Interviewer: What is the target, and where does the binder sit?

Designer: It is the bacterial UPF0102 protein C0617_16230. A nanobody is modelled against a site made of a helix face, neighbouring strands and loops, and the target's C-terminal tail. All structures and outcomes here are a structural model's predictions, plausible but untested by experiment.

Interviewer: The target sequence is: MTEERLSLGRWGEEQASRFLRRKGMKILDRNMRTPVGEIDIVARLGKTLVFVEVKTRSSDAFGSPQEAVGPAKQRQILRTAQWYLGAGKGRGLQPRFDVVAVRPGQGGAASIEHIEDAFGA

The starting nanobody is: QLQLVESGGGLVQAGGSMRLSCAASGFTGNYRMGWHRQAPGKQRELVAKINVDTTTYDDSVKGRFTISRDNTKNTVYLQMNSLKVEDTAVYYCAASIFNVYGYSTYWGQGTQVTVSS

Predicted structure:
């Protein structure tokens, strides 16, 4: 992974985190790692436990956020969320899986698309 | 025992309205509810789902269908307006739980909705 990709990814995640806080979410964890995978952001909104996948692109190379998060990645996120719950976290909260797509906008501002409840049953 | 009971289906003219209901019993904890439908020869597809603070609709029904939930009665509703012949299907109520074992989805028996031209 190039230095440019690492820097863009860190920027995108920071933008997503700020955006979610502006929407009233409490950030519980970032880059939450487990033996079975990683969740970019874990947040809470009231009684909802929100697992967030952040997609950062230097260009608009994808159609919809759901099309950009393929079935294998969705399964990995679900498995990682199961691990999180198995550690006793998020009791009494209802899980939800969101995607936040971030790309640079005009003048360096972020362009953010938030798809709530993007995948899962 | 866990049970989902749908009601409200039937025959309706195109352009008409219909309201489906689904009563849930035996469910405890956090679960979401929703509606799916299956037309003859097609795969079952999501119509609408409702979480604590989020509703999601298939694009084909946005603006025409409204999902709602009465937590005091453990009942979910689907208000269907401006019905089209292509809305003809068996409509299934679903309840889904996500926990340490992943998703578990429970289905009702289905209720037939037939839209005539």

Both are numbered sequentially along the chain, without an antibody scheme. What does the binder mutation T56K in CDR2 do?

Designer: It ranks better and becomes the running best. Threonine only brushes target D117, whereas lysine lies against it and hydrogen bonds to the backbone of target E116 and D117. A longer, positive side chain probably suits this acidic stretch.

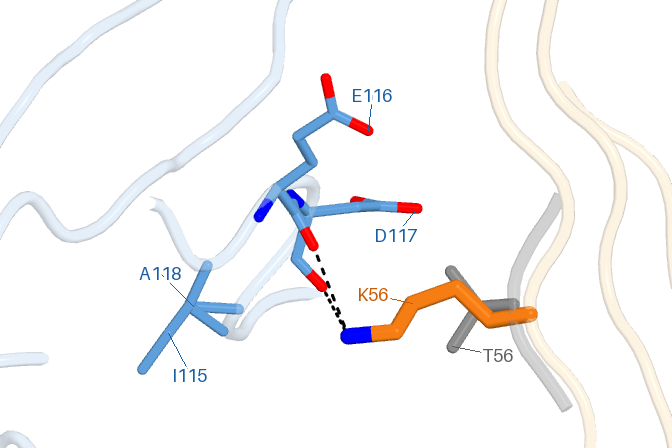
T56K beside target E116 and D117, with the old side chain gray, the new one orange and target residues blue. Dashes in these pictures mark polar contacts in a single prediction; the description keeps to bonds found in a majority of the models.

Interviewer: What about S96R with G102Y in CDR3?

Designer: That variant ranks far worse. The original serine and glycine lightly touch target A121 and Q82, respectively. With both enlarged, the binder cannot be placed reliably, so crowding is only a guess.

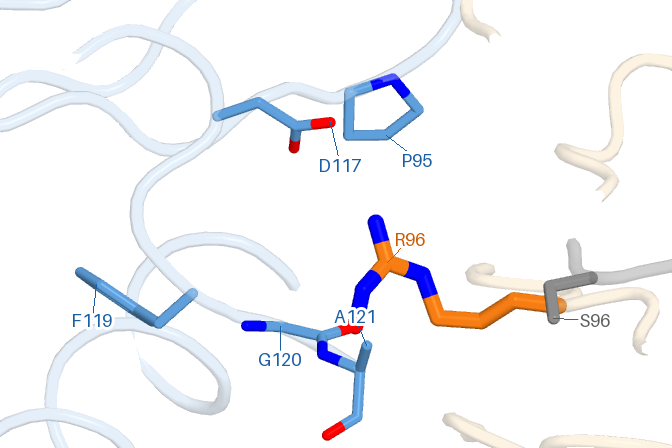
S96R near target D117, G120 and A121.

Interviewer: And T54W with V100A?

Designer: Predicted binding is improved, and both mutations carry forward. Threonine rests against target R96 and E116, while the broader tryptophan covers T48, R96 and D117. Alanine gives up valine's contact with target L85 but keeps the backbone hydrogen bond to Q82. Binder D53 also trades its salt bridge with target R96 for contacts with G46 and K47. Neither mutation can take the credit alone.

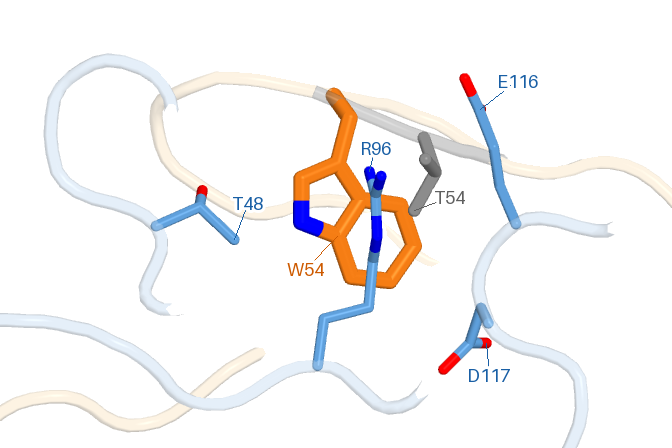
T54W among target T48, R96, E116 and D117.

Interviewer: How do N51L and D53G fare?

Designer: They rank far worse. Aspartate hydrogen bonds to target K47 and T48, while glycine makes no lasting contact. Leucine only grazes target Q94, where asparagine sat closely, and binder W54 comes away from target T48 and R96. Losing the aspartate may loosen CDR2, though the pair doesn't isolate it.

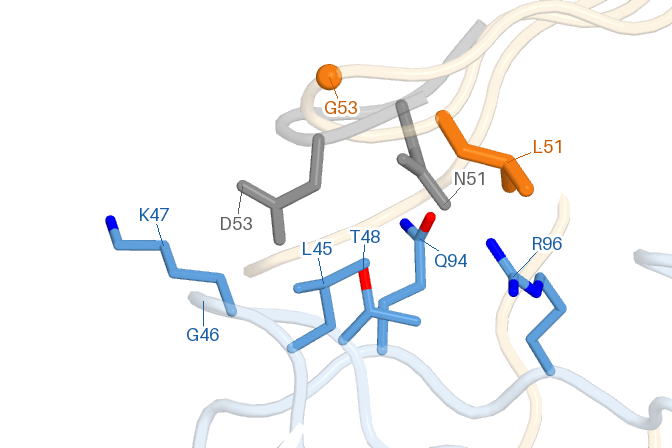
D53G and N51L near target K47, T48, Q94 and R96.

Interviewer: What happens with V52N and T105D?

Designer: Predicted binding is reduced. Binder position 52 still skims target K47 but leaves Q94, and position 105 stays in marginal contact with target A121. Binder N51 even gains a hydrogen bond to target T48, so the contacts don't explain the decline.

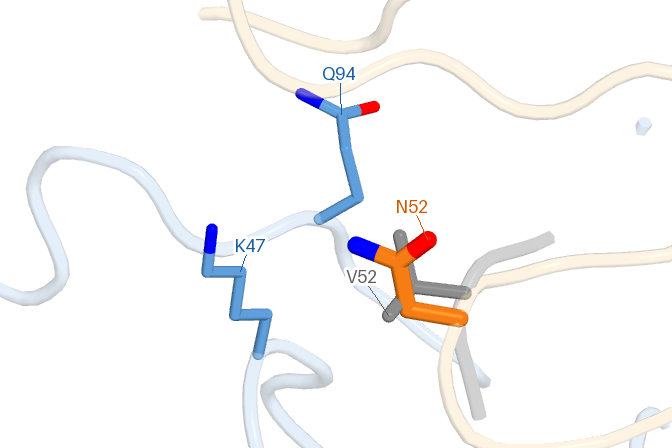
V52N beside target K47 and Q94.

Interviewer: And N51L, V52N and W54S together?

Designer: This variant ranks better and is the new running best. Where valine made only light contact, N52 hydrogen bonds to target T48 and the K47 backbone. Serine replaces tryptophan's broad contact with a hydrogen bond to target R96, and leucine keeps contact with Q94. Binder D53 loses its bonds to the target backbone, while N30 and K49 gain such bonds. N51L and V52N each appeared in a losing variant, so their effect seems to depend on their neighbours.

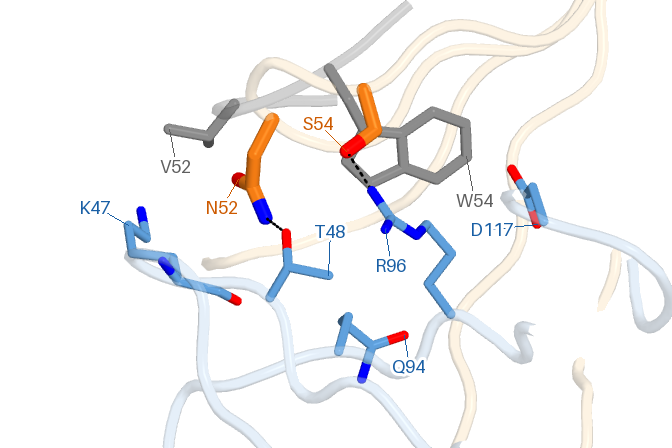
W54S and V52N near target K47, T48 and R96.

Interviewer: What does Y103F do in CDR3?

Designer: It ranks worse. The ring still lies against target G120 and A121 and now meets F97, but without the hydroxyl, the hydrogen bond to the A121 backbone disappears. Binder K49 also loses its bonds to that tail, suggesting the hydroxyl supports a shared polar network.

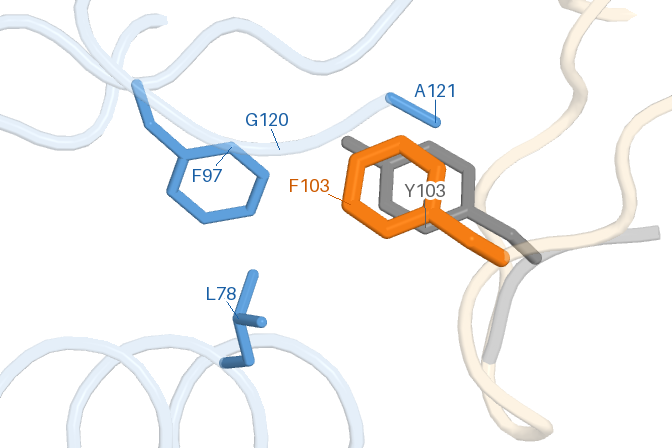
Y103F beside target F97, G120 and A121.

Interviewer: And Y103T?

Designer: Predicted binding is reduced. Threonine touches target A121 but loses tyrosine's hydrogen bond there and its contact with G120. Its hydroxyl probably cannot reach far enough.

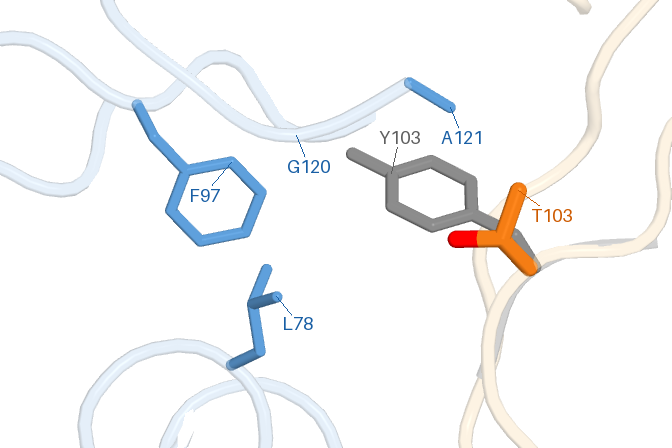
Y103T near target F97, G120 and A121.

Interviewer: How about A100Y with G102Q?

Designer: The pair ranks worse. Tyrosine reaches W83 and G86 on the target helix but loses alanine's backbone hydrogen bond to Q82, which glutamine, like glycine, merely brushes. Binder N30 and R32 also lose bonds to the target backbone, hinting at a shift that reaches CDR1.

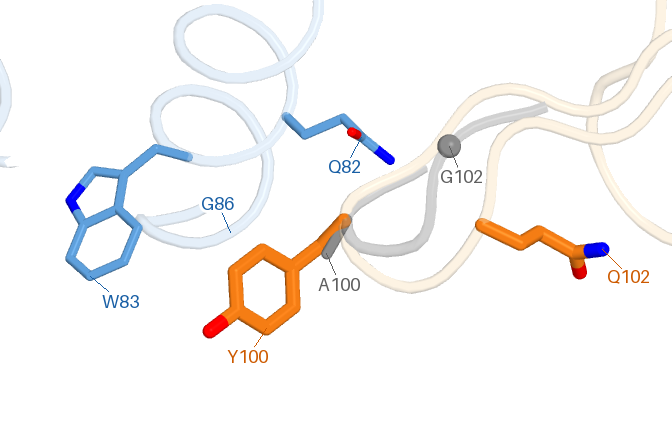
A100Y and G102Q beside target Q82, W83 and G86.

Interviewer: What comes of R32H, K56Y and S96W?

Designer: Predicted binding is sharply reduced, and no dependable complex emerges. In the running best, binder R32 forms a salt bridge with target D117, binder K56 bonds to the target E116 backbone, and binder S96 makes only glancing contacts. Removing positive charges near acidic residues could hurt, as could the added bulk.

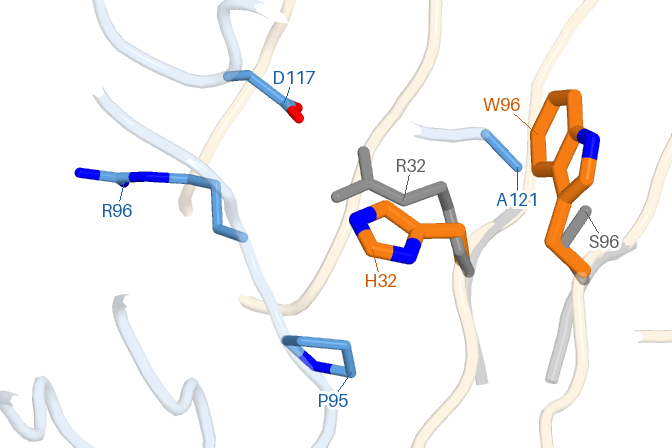
R32H and S96W laid onto the earlier design's pose, near target P95, D117 and A121.

Interviewer: What about Y103K?

Designer: It ranks worse. Lysine preserves the hydrogen bond to target A121 but loses contact with G120, and binder K49 loses its bonds to both. A hydrogen bond donor alone seems insufficient, and tyrosine supplies a ring as well.

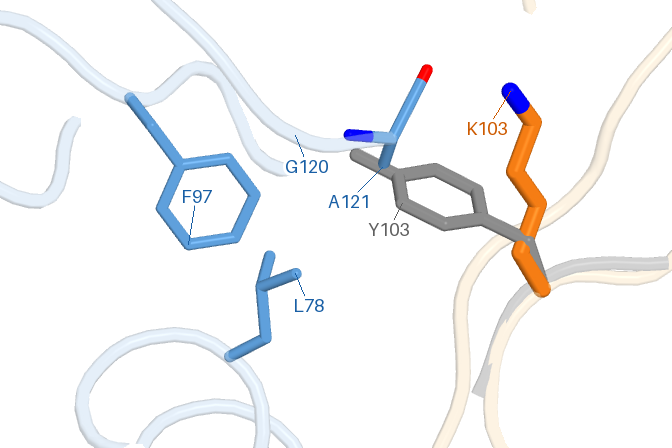
Y103K beside target F97, G120 and A121.

Interviewer: And A100Y by itself?

Designer: Predicted binding is essentially unchanged, so the running best keeps alanine. The backbone hydrogen bond to target Q82 survives, and added contact with G86 brings no evident benefit. This points to G102Q, alone or in combination, as the problem in the earlier pair.

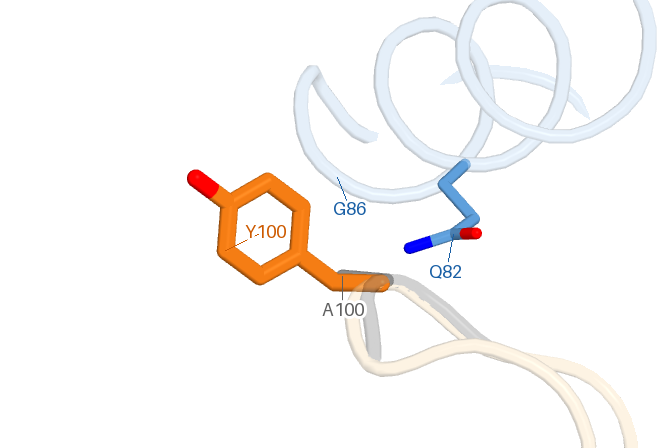
A100Y next to target Q82 and G86.

Interviewer: How do N30T, R32Y and F98Q fare?

Designer: They rank far worse, leaving the binder's placement uncertain. In the running best, binder F98 nestles among target A81, Q82, L85, P95 and F97, a largely hydrophobic patch that glutamine probably suits poorly. But binder N30 and R32 both hydrogen bond to the target backbone, so the blame may be shared.

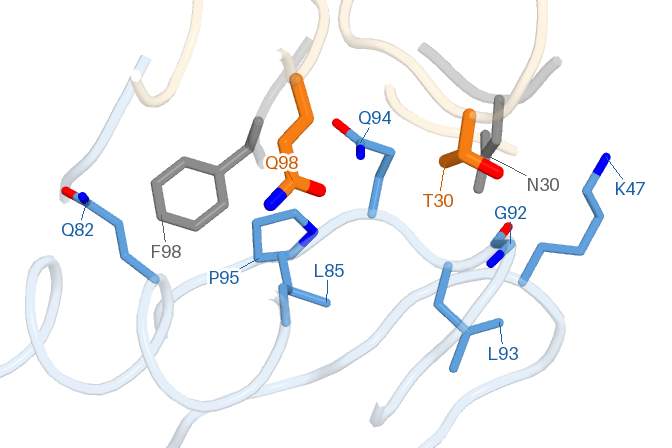
F98Q and N30T laid onto the earlier design's pose, near target K47, L85, G92 and P95.

Interviewer: What about A100H with Y103V?

Designer: Predicted binding is reduced. Histidine keeps the backbone bond to target Q82 and adds contact with L85 and G86. Valine touches target A121 but loses the hydrogen bond there and the G120 contact. Given the other tyrosine replacements, Y103V is the likelier cause.

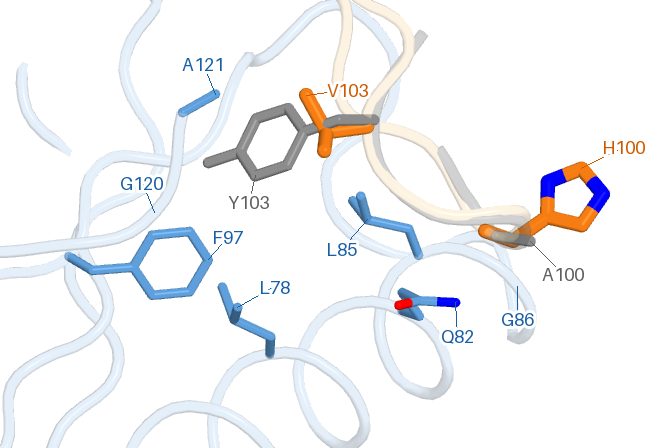
Y103V and A100H near target Q82, L85, G86, G120 and A121.

Interviewer: And N30W with Y31H in CDR1?

Designer: That variant ranks far worse. Asparagine hydrogen bonds to the backbone of target K47 and G92, whereas tryptophan only grazes Q94. Binder position 31 skims target Q94 either way. I infer that position 30 suits a compact polar side chain, although both changed together.

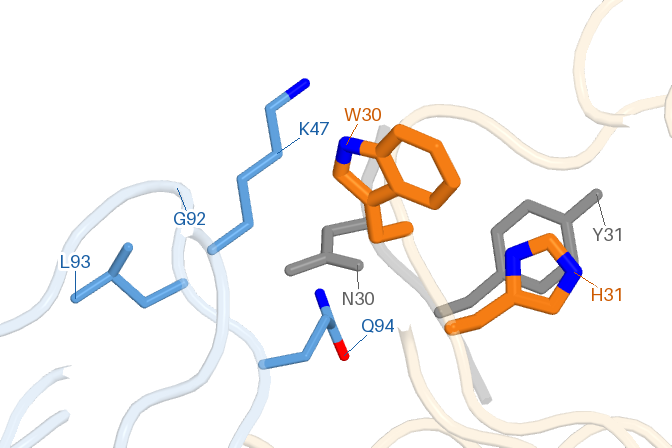
N30W and Y31H beside target K47, G92 and Q94.

Interviewer: What do Y101F and G102L do?

Designer: They rank worse. Both positions lightly touch target Q82 before and after, so local contacts explain little. Binder N30 and R32 lose bonds to the target backbone, as in the variant containing G102Q. Glycine may allow a CDR3 shape that keeps CDR1 seated.

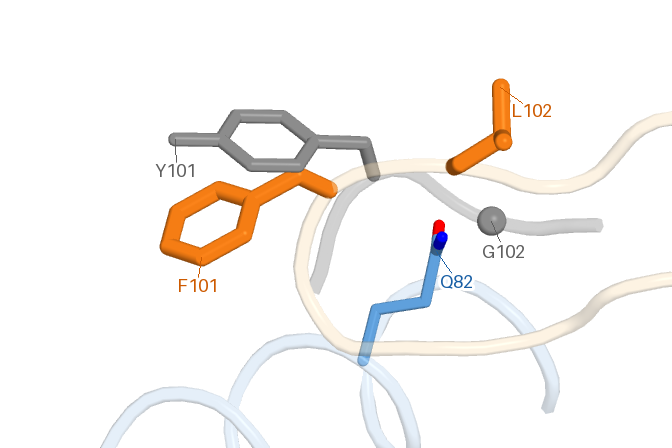
Y101F and G102L near target Q82.

Interviewer: And R32Y with Y101K?

Designer: Predicted binding is greatly reduced. Tyrosine at 32 contacts target Q94 and hydrogen bonds to D117, but lacks arginine's salt bridge and its bonds to the backbone of target P95 and A121. Binder position 101 stays peripheral, making the lost arginine the more plausible cause, though it isn't isolated.

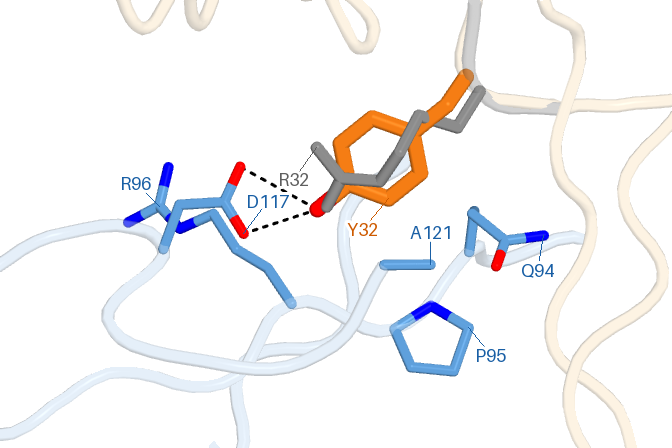
R32Y among target Q94, P95, D117 and A121.

Interviewer: Which design is best overall?

Designer: The one carrying N51L, V52N, T54S, T56K and V100A relative to the start. It ranks far better than the starting nanobody, and its interface is predicted with confidence.

Its sequence is: QLQLVESGGGLVQAGGSMRLSCAASGFTGNYRMGWHRQAPGKQRELVAKILNDSTKYDDSVKGRFTISRDNTKNTVYLQMNSLKVEDTAVYYCAASIFNAYGYSTYWGQGTQVTVSS

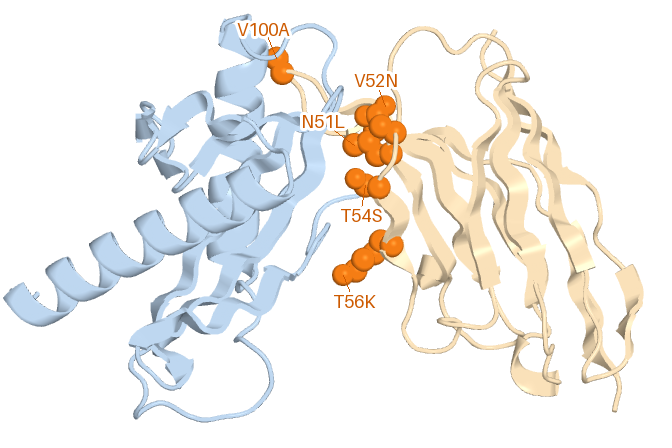
The whole final complex, with the target pale blue, the binder pale orange and side chains that differ from the start as orange spheres.

Interviewer: So what does this target want from a binder?

Designer: The predictions favor positive side chains at binder positions 32, 49 and 56, gathered around target D117 and bonding to nearby backbone. They favor phenylalanine at 98 in the hydrophobic patch between helix and strand, and tyrosine at 103, with both ring and hydroxyl against the target's tail. The tyrosine and K56 are supported by single mutations, while the rest is inferred from contacts and combined changes.

Compact polar residues suit the other side: binder N30 against the target K47 and G92 backbone, and binder N52 and S54, introduced together with L51, against target K47, T48 and R96. Binder position 100 bonds through its backbone and accepts alanine or tyrosine.

The predictions argue against replacing binder Y103 and, from combined mutations only, against removing the charge at 32, stripping the side chain from 53, making 98 polar, or adding bulk at 30, 96 or 102.